Engineer: What catches my eye on this target is a tryptophan in a loop, part of the surface the binder covers. The target is a bacterial DUF1801 domain-containing protein, and the binder is a small helical protein of 86 residues. I'll put both chains down before we number anything.

Target sequence: MQTNPKVDEFMDELEHPLKEELQVVRRIILEANPKMTEDIKWGGPTFSYGKNMATLTVRTKKFVHLFFQEGASIKDNSGLLDGDAEHVRVARFHSMEEVEEKKDDLVAVVEEFVRMQEAE

Starting binder sequence: QSLVELIKKAPKKGLAELFNSPEIYDELSDKQVDKFDEVAHRVFEKNGLKDEYLSSKEFAKLYAEKFGGSKEKEKILQELLDIVKQ

Predicted structure:
């Protein structure tokens, strides 16, 4: 819904074998809640509501890599968010099929993040 | 191992090149990718670059010039080596 021309330009220039999957994940996040915004930060599309939620890092070509800097704070009952670091969590998508399989879990994570920001 | 050799051969002024190196990233496991990007994120933030557009070829070159040569680079390279030796 709210696309940023800077992110559109980044995606237009991007050479990535999973570019279509990256765009679908981006769309899922933005459509999950109309209050989500996007920008380019840390070298990739970064999604925010009040605070930064996650960055699509594009350095690996092997999967879509969604990097949640403070992901440990997000309640996730699905297991979508992976990792055991103090703060960081990640979600990975290796194909369009996997994006579709994990779509509802991703929407739930976005909605939980927004609820957390509104409760603060 | 060839990944260790690639990291050791990264030029000091080429840390940004290392993080944009498909021959390195293609060889990383899923967990190693996570840890490499955590290091990259910290490097960008420490150098005041978190809000900068860094993925274009032109911007990546400017970043490499700005971040060049330091004791921090050696510590970062050792951290990356430790990740791949796990």
């Amino acid at each position: 819904m709210q696309t940023n021309p800077k992110v559109d330009e980044f995606m237009d220039e991007l050479e990535h074998p999973l570019k279509e999957e990256l765009q679908v994940v981006r769309r899922i996040i933005l459509e999950a809640n109309p209050k989500m915004t996007e920008d380019i930060k840390w070298g990739g599309p970064t999604f925010s509501y009040g605070k930064n939620m996650a960055t699509l890092t594009v350095r690996t070509k092997k999967f879509v890599h969604l990097f949640f800097q403070e992901g440990a704070s997000i309640k996730d009952n699905s297991g979508l968010l992976d990792g055991d670091a103090e703060h960081v969590r990640v979600a990975r998508f290796h194909s369009m099929e996997e994006v579709e399989e994990k779509k509802d879990d991703l929407v739930a994570v976005v909605e939980e993040f927004v609820r957390m920001q509104e409760a603060e | 191992q060839s990944l260790v050799e690639l990291i050791k051969k990264a030029p000091k002024k080429g840390l940004a090149e290392l993080f944009n190196s498909p021959e390195i990233y293609d060889e990383l496991s899923d967990k190693q990718v996570d840890k490499f990007d955590e290091v990259a994120h910290r490097v960008f933030e420490k150098n005041g670059l978190k809000d900068e557009y860094l993925s274009s070829k032109e911007f990546a070159k400017l970043y490499a010039e700005k971040f060049g040569g330091s004791k921090e680079k050696e510590k970062i390279l050792q951290e990356l080596l430790d990740i791949v030796k796990q």

Analyst: That tryptophan is the target's Trp42. In the starting model, the binder's His41, Phe44 and Lys50 all pack on it. Nearby the target offers oily residues such as Phe10, Ile40 and Phe67, and positive ones: Arg59, Lys62 and Arg92. The binder's fourth helix supplies much of the contact. Everything here, structures and outcomes alike, is computed; nothing has been measured in the laboratory.

Engineer: Then the starting design is the current lead. The first variant puts phenylalanine in place of Tyr25, on the binder's third helix. That tyrosine packs on the target's Arg59 and Thr60. How does the swap fare?

Analyst: It ranks far worse, so the lead stands. The model can't settle on a reliable position for Phe25. The swap removes only a hydroxyl, so that group probably matters, though the tyrosine shows no hydrogen bond to the target that would explain how.

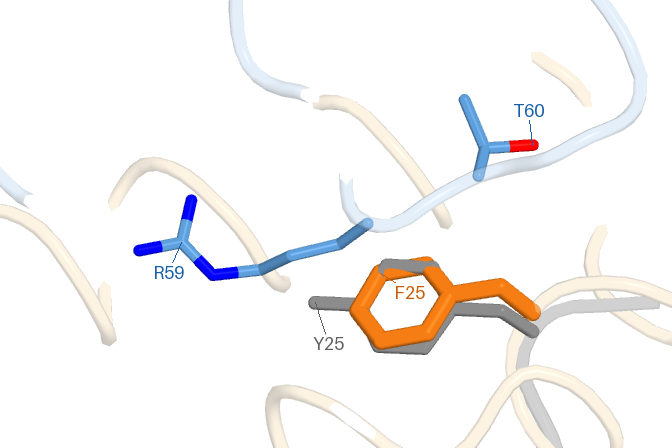
Phenylalanine (orange) in place of the binder's Tyr25 (gray), with the target's Arg59 and Thr60 in blue. Dashes in these pictures mark polar contacts in a single prediction; only those that persist from model to model count as bonds in the text.

Engineer: Next, two swaps together: serine in place of Asp26 and proline in place of Tyr53. Asp26 hydrogen-bonds through its backbone to the target's Lys62. Tyr53, in a loop, packs on Phe10 and Ile40 and hydrogen-bonds to Glu13.

Analyst: This one comes out level with the lead, which stays as it was. Ser26 is left with only a faint contact to Lys62, and Pro53 with a similar trace at Ile40. The lost contacts may carry little predicted weight, but a gain at one site could also be hiding a loss at the other.

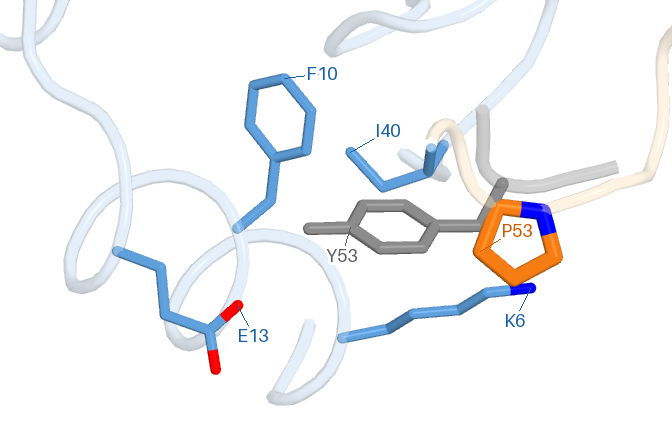
Proline in place of the binder's Tyr53, with the target's Lys6, Phe10, Glu13 and Ile40.

Engineer: Now glutamate in place of Asp37, midway along the fourth helix. The aspartate forms a salt bridge with Arg59, hydrogen-bonds to Thr57 and His65, and packs on those two and Phe67.

Analyst: Here the prediction is better, and Glu37 is carried forward in a new lead. It keeps the packing and the salt bridge but loses both hydrogen bonds, while the binder's His41 gains a backbone hydrogen bond to Trp42. The negative charge is preserved, which probably suits Arg59, but the contacts don't show clearly why the longer acid is preferred.

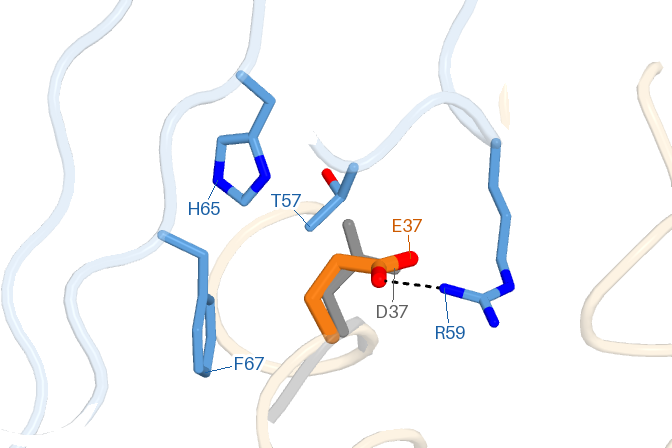
Glutamate in place of the binder's Asp37, with the target's Thr57, Arg59, His65 and Phe67.

Engineer: On that lead, a variant pairs glutamate in place of Asp30 with methionine in place of Lys35, both on the fourth helix. Asp30 packs on the target's Phe63 and Arg92; Lys35 only grazes Asp84.

Analyst: Far worse, and neither swap is kept. Oddly, Glu30 looks well placed: it holds the packing and adds a salt bridge with Arg92 and a hydrogen bond to His94. Met35 has no steady contact, and His41 loses its backbone bond to Trp42 and its packing on Thr55. The contacts don't account for so large a drop, and the pair can't be separated here.

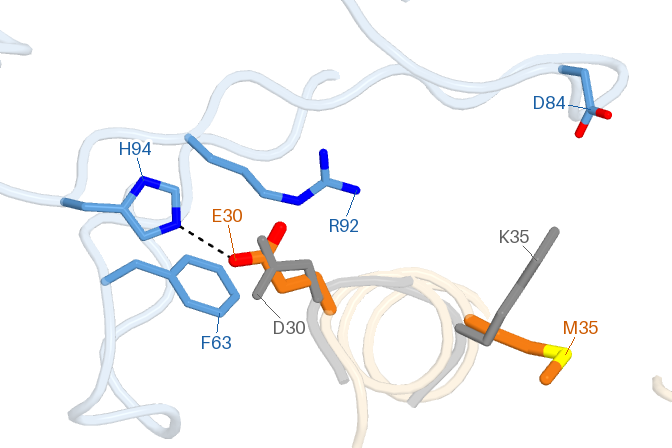
Glutamate in place of the binder's Asp30 and methionine in place of Lys35, with the target's Phe63, Asp84, Arg92 and His94.

Engineer: What about methionine in place of Leu28? The leucine sits in the loop before the fourth helix and hydrogen-bonds through its backbone to Lys62.

Analyst: It ranks worse, though not drastically, so leucine stays. Met28 makes the same backbone hydrogen bond, so the listed contacts don't explain the loss. The side chain's shape may matter in some way they don't capture.

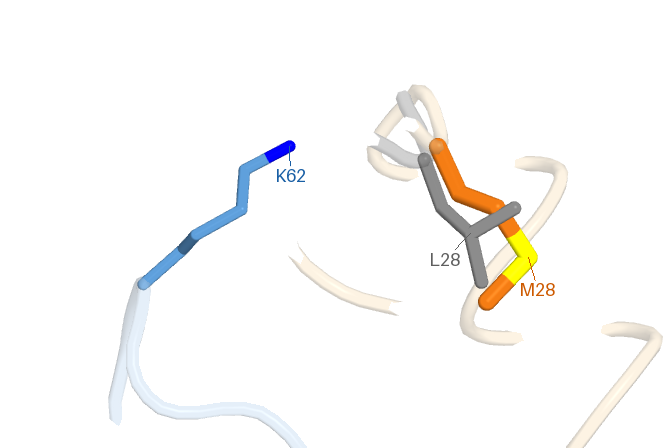
Methionine in place of the binder's Leu28, with the target's Lys62.

Engineer: The same position appears in a double variant: valine in place of Leu28, with histidine in place of Phe44. Phe44 packs on Trp42 from the fourth helix.

Analyst: The result is far worse, and the lead is unchanged. Neither new residue settles into a dependable position. Val28 is smaller than leucine and His44 is more polar than phenylalanine, so either could be at fault; the pair doesn't say which.

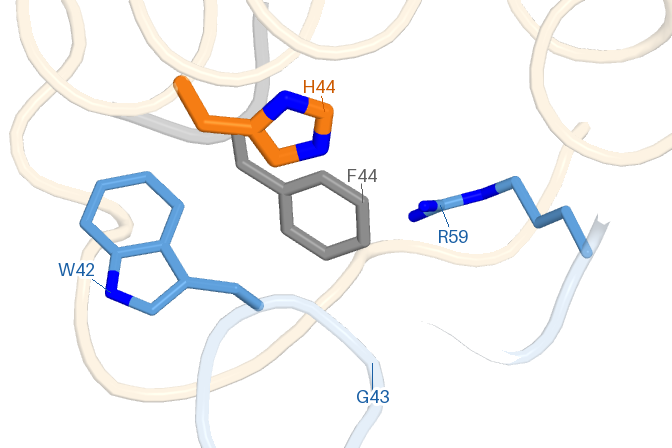
Histidine in place of the binder's Phe44, with the target's Trp42, Gly43 and Arg59.

Engineer: Back to position 37, with glutamine in place of Glu37. In the lead, that glutamate packs on Thr57, His65 and Phe67 and holds the salt bridge with Arg59.

Analyst: A far worse ranking, from a single swap. Gln37 keeps the packing but not the salt bridge. The binder's Asn20 picks up a hydrogen bond to Arg59, while His41 loses its backbone bond to Trp42 and its packing on Thr55. Glutamine is nearly the same size as glutamate, so the missing negative charge is the likely cause.

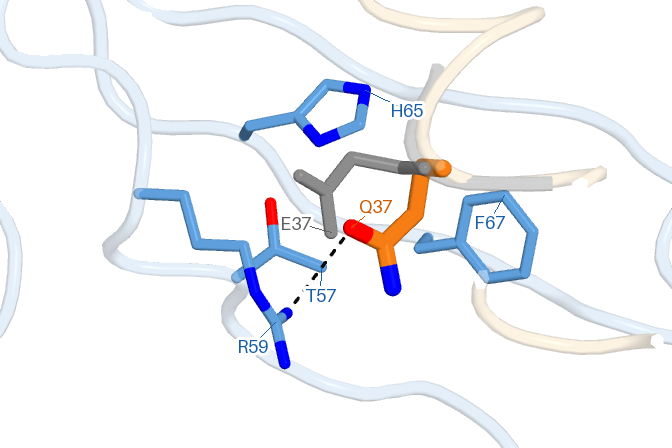
Glutamine in place of the binder's Glu37, with the target's Thr57, Arg59, His65 and Phe67.

Engineer: Another at position 28: aspartate in place of Leu28, where the backbone bonds to Lys62.

Analyst: Also far worse. The model has no reliable placement for Asp28. A negative charge near Lys62 might sound attractive, but it doesn't rescue the variant; replacing an oily side chain with a charged one is probably the problem.

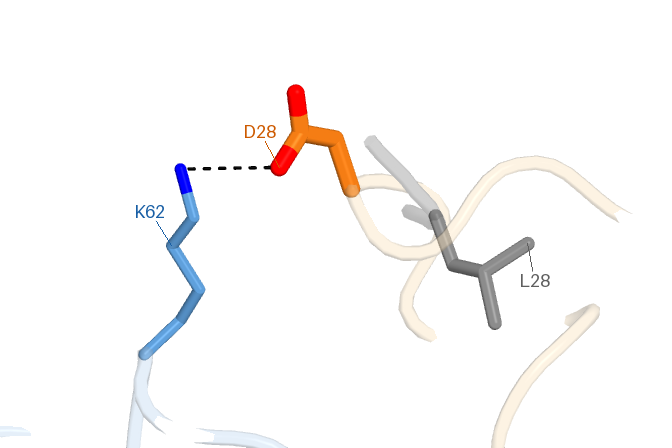
Aspartate in place of the binder's Leu28, with the target's Lys62.

Engineer: This variant has histidine in place of Tyr25 and aspartate in place of Glu38. Tyr25 packs on Arg59 and Thr60; Glu38, on the fourth helix, packs on Phe67 and Val88.

Analyst: It drops far below the lead, which is retained. His25 keeps Arg59 but loses Thr60, Asp38 keeps Phe67 but loses Val88, and His41 no longer packs on Gln69. Both new side chains are smaller and reach less of the target, but this result alone can't divide the blame.

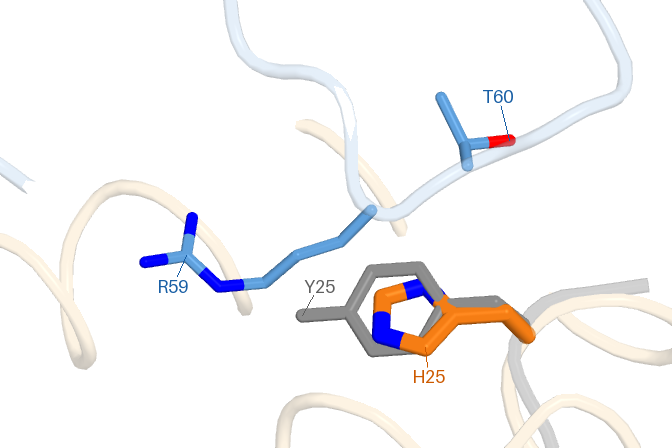
Histidine in place of the binder's Tyr25, with the target's Arg59 and Thr60.

Engineer: Two histidines next, in place of Val33 and Asp34. Val33 packs on Thr60, Phe63 and His65. Asp34 hydrogen-bonds to His65, packs on Val90 and forms a salt bridge with Arg92, though it also lies near the like-charged Asp82.

Analyst: Far worse again, with no trustworthy position for either histidine. The pair replaces a small oily residue and a small acid with two larger rings, which probably fit poorly. How much each contributes is unknown.

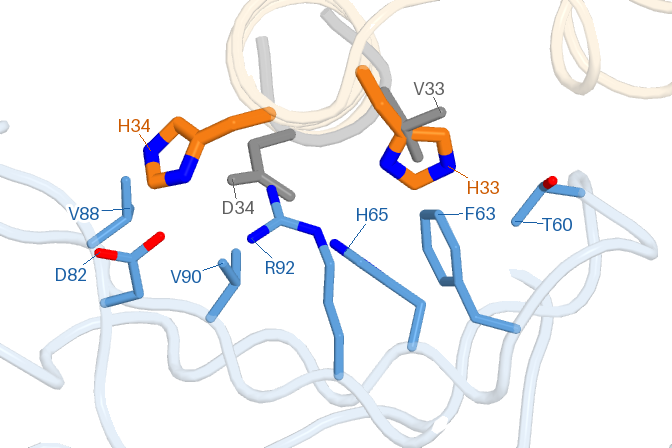
Histidines in place of the binder's Val33 and Asp34, with the target's Thr60, Phe63, His65, Asp82, Val88, Val90 and Arg92.

Engineer: Arginine in place of Lys50, then. This loop lysine packs on Trp42 and shares a backbone-to-backbone hydrogen bond with it.

Analyst: No real change, so lysine remains. Arg50 keeps both contacts. Around it, the binder's Glu45 gains packing and a hydrogen bond to Trp42, while His41 loses its backbone bond there and its packing on Thr55. Both side chains are long and positively charged, which probably explains the tolerance.

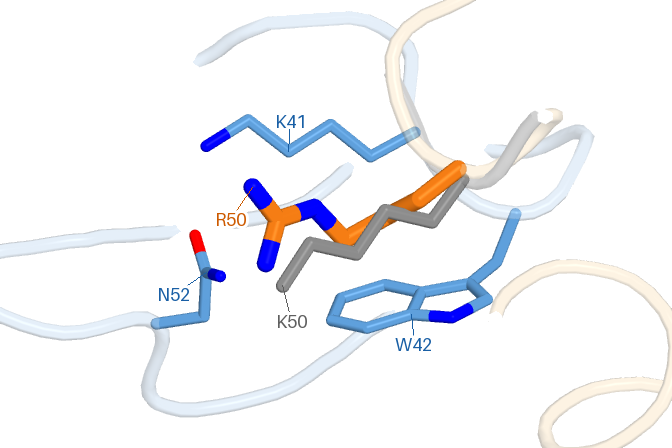
Arginine in place of the binder's Lys50, with the target's Lys41, Trp42 and Asn52.

Engineer: A double variant on the fourth helix: phenylalanine in place of Glu37 and methionine in place of Glu38. Glu37 has its packing and its Arg59 salt bridge; Glu38 packs on Phe67 and Val88.

Analyst: The ranking falls far below the lead, even though the packing grows. Phe37 covers Thr57, Arg59, His65 and Phe67, and Met38 adds Ala85 to its neighbor's old contacts. Asn20 gains a hydrogen bond to Arg59, but His41 again loses its backbone bond to Trp42 and its hold on Thr55. Losing the acid at 37 is a likely factor, given the glutamine result, but Met38 isn't cleared.

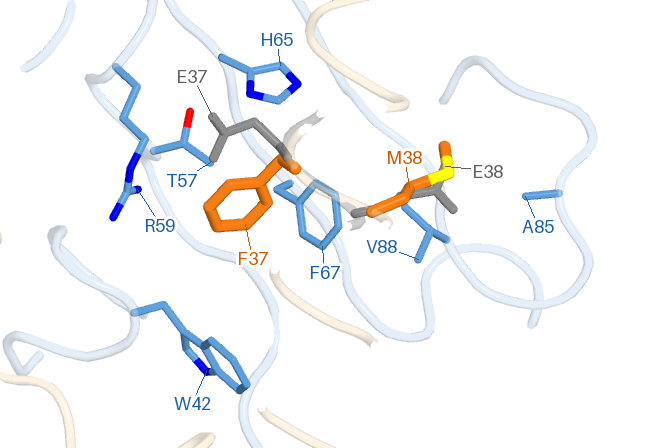
Phenylalanine in place of the binder's Glu37 and methionine in place of Glu38, with the target's Trp42, Thr57, Arg59, His65, Phe67, Ala85 and Val88.

Engineer: Glutamate in place of Asp30 returns, now alongside glutamate in place of Phe44. Asp30 packs on Phe63 and Arg92, and Phe44 on Trp42.

Analyst: This variant is predicted better, and both glutamates join Glu37 in the new lead. Glu30 keeps its packing and gains a salt bridge with Arg92 and a hydrogen bond to His94. Glu44 still packs on Trp42 and adds a salt bridge with Arg59. The binder's Phe19 also gains packing and a backbone hydrogen bond at Arg59, though Leu28 loses its backbone bond to Lys62. Added negative charge near two arginines is the probable benefit, with the credit shared between the swaps.

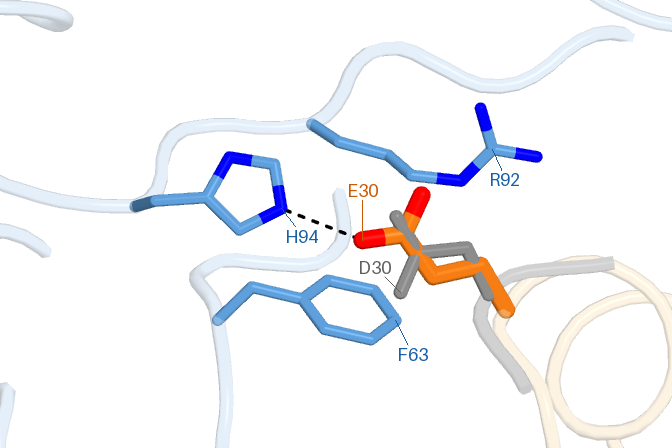
Glutamate in place of the binder's Asp30, with the target's Phe63, Arg92 and His94.

Engineer: On this lead, glutamate in place of Asp26 comes with glutamine in place of Asp34. Asp26 has its backbone bond to Lys62; Asp34 has its hydrogen bond to His65, its packing on Val90 and its salt bridge with Arg92.

Analyst: The two designs rank about the same, and neither swap is adopted. Glu26 retains the backbone bond, and Leu28 recovers its own to Lys62. Gln34 keeps only the Val90 packing. Perhaps Glu30 already satisfies Arg92 well enough to cushion the loss, but an offsetting gain from Glu26 is possible too.

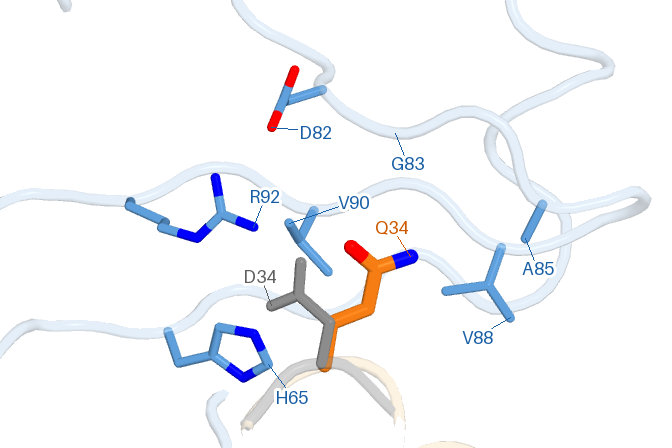
Glutamine in place of the binder's Asp34, with the target's His65, Asp82, Gly83, Ala85, Val88, Val90 and Arg92.

Engineer: Position 37 once more: lysine in place of Glu37, which still packs on Thr57, His65 and Phe67 and pairs with Arg59.

Analyst: Far worse, so glutamate holds its place. Lys37's side chain hydrogen-bonds to the backbone of Trp42 and packs on His65 and Phe67, but contact with Thr57 and the salt bridge are gone. Asn20 now packs on Arg59 and Glu45 hydrogen-bonds to Gln69, while Phe19 loses its Arg59 contacts and His41 its backbone bond to Trp42. A positive charge near Arg59 is the likely fault.

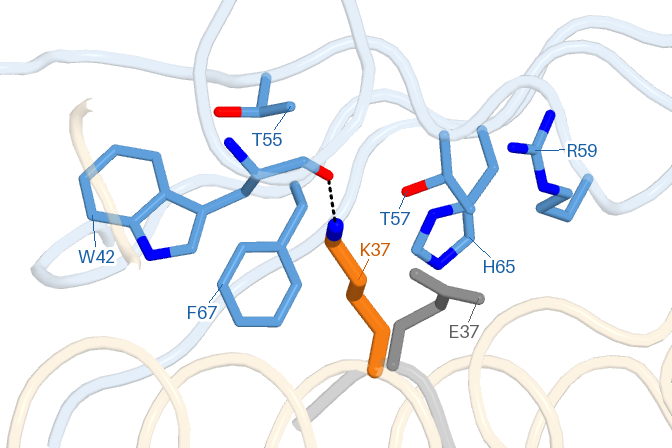
Lysine in place of the binder's Glu37, with the target's Trp42, Thr55, Thr57, Arg59, His65 and Phe67.

Engineer: Now aspartate in place of Glu38 by itself. The glutamate packs on Phe67 and Val88.

Analyst: Essentially even with the lead, which doesn't change. Asp38 keeps Phe67 and gives up Val88; the shorter acid simply reaches less. Since this swap alone costs little, the earlier failure alongside His25 points more toward the loss of Tyr25, with the caution that the lead was different then.

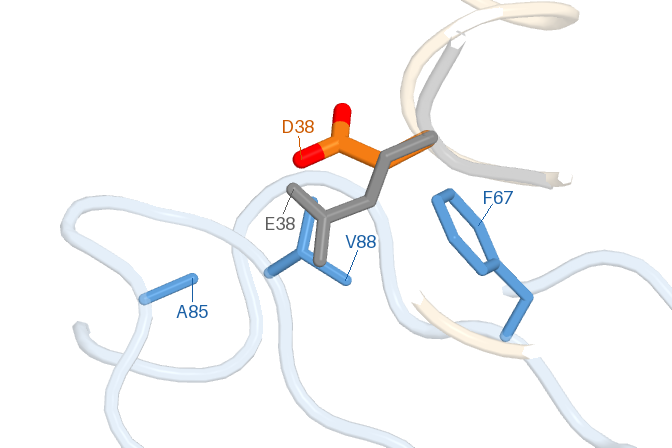
Aspartate in place of the binder's Glu38, with the target's Phe67, Ala85 and Val88.

Engineer: The same Glu38 swap to aspartate also comes with aspartate in place of Tyr53. In this lead, Tyr53 packs on Lys6 and Ile40, its side chain hydrogen-bonds to the backbone of Lys6, and it also hydrogen-bonds to Glu9.

Analyst: Again there is little to choose between them, and the lead stays. Asp38 behaves as before. Asp53 keeps the packing and exchanges the hydrogen bonds for a salt bridge with Lys6, a plausible trade of one polar contact for another. Asp34 also ends up near the like-charged Asp82.

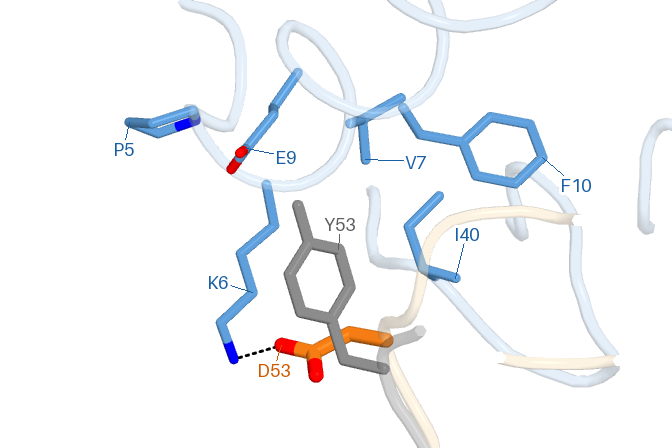
Aspartate in place of the binder's Tyr53, with the target's Pro5, Lys6, Val7, Glu9, Phe10 and Ile40.

Engineer: Next, glutamate in place of Asp26 with arginine in place of Ala40. Asp26 has the backbone bond to Lys62, and Ala40, on the fourth helix, just brushes Arg59.

Analyst: That ranks better, and both swaps enter the current lead. Glu26 preserves the backbone bond. Arg40's side chain hydrogen-bonds to the backbone of Trp42 and packs on Arg59, despite the like charges. Elsewhere, Asn20 gains a hydrogen bond to Arg59, Leu28 regains its bond to Lys62 and Glu45 packs on Trp42. Against that, Glu37 loses its direct salt bridge, Phe19 its packing on Arg59 and His41 its packing on Gln69. Arginine's longer reach probably helps, though Glu26 may share the credit.

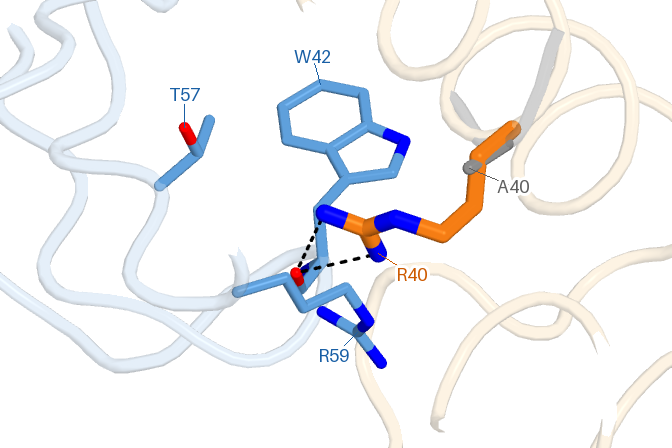
Arginine in place of the binder's Ala40, with the target's Trp42, Thr57 and Arg59.

Engineer: And leucine in place of Tyr25 with arginine in place of His41? Tyr25 packs on Arg59 and Thr60. His41 packs on Trp42, Thr55 and Phe67, with a backbone bond to Trp42.

Analyst: Far worse, so neither is kept. Leu25 holds Arg59 but not Thr60. Arg41 packs on Trp42, Phe67 and Gln69 and hydrogen-bonds to Thr55 and Gln69, but the backbone bond to Trp42 disappears. Glu37 regains its salt bridge with Arg59, and Phe19 loses its backbone bond there. Leucine lacks tyrosine's ring and hydroxyl, a likely part of the problem; Arg41's share is unresolved.

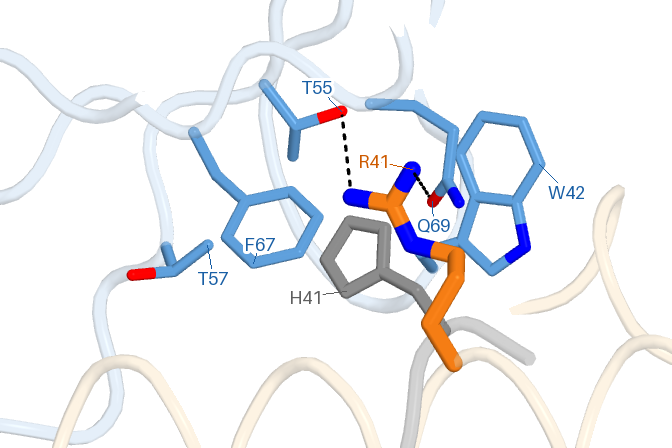
Arginine in place of the binder's His41, with the target's Trp42, Thr55, Thr57, Phe67 and Gln69.

Engineer: So where does that leave the best design?

Analyst: With the lead carrying five swaps: glutamate in place of Asp26, Asp30, Asp37 and Phe44, and arginine in place of Ala40. It is predicted to rank far better than the starting design.

Final binder sequence: QSLVELIKKAPKKGLAELFNSPEIYEELSEKQVDKFEEVRHRVEEKNGLKDEYLSSKEFAKLYAEKFGGSKEKEKILQELLDIVKQ

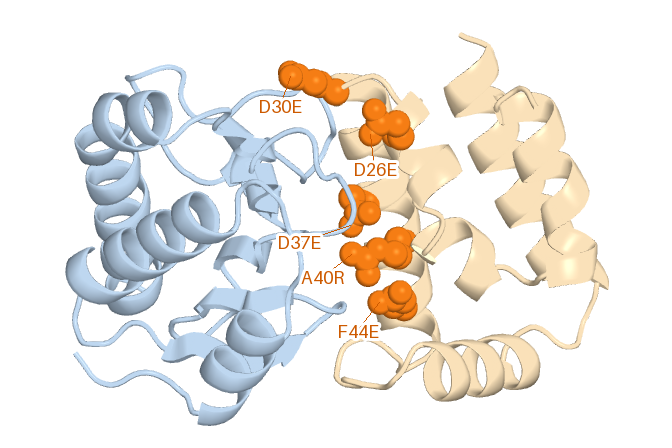
The whole final complex, target pale blue and binder pale orange, with the side chains that differ from the start shown as orange spheres.

Engineer: What does this target want from a binder?

Analyst: Above all, the predictions favor a negative charge at position 37, near Arg59. Glutamate beats aspartate there, while glutamine and lysine each fail alone and phenylalanine fails in a pair. The final model shows no direct salt bridge from Glu37, so the charge may matter beyond that one contact.

They also favor keeping Tyr25 against Arg59 and Thr60. Phenylalanine fails on its own, and histidine and leucine fail in pairs. Leu28 is similarly demanding: methionine and aspartate each lose ground alone, and valine does so in a pair.

Glutamates at 30 and 44 suit the arginines as a pair, but Glu30 also appears in the failed variant with Met35, so its separate value is uncertain. Around Trp42, a long side chain at 40 that can reach the loop's backbone looks useful, with Glu26 possibly sharing the credit.

Other positions are more forgiving. Aspartate serves at 38 and arginine at 50, and position 53 tolerates proline or aspartate in paired variants. Gln34 also passes in a pair, whereas histidines at 33 and 34 together do not. What to avoid, then, is giving up the acid at 37 for extra packing, or trimming Tyr25 or Leu28 because a replacement looks similar.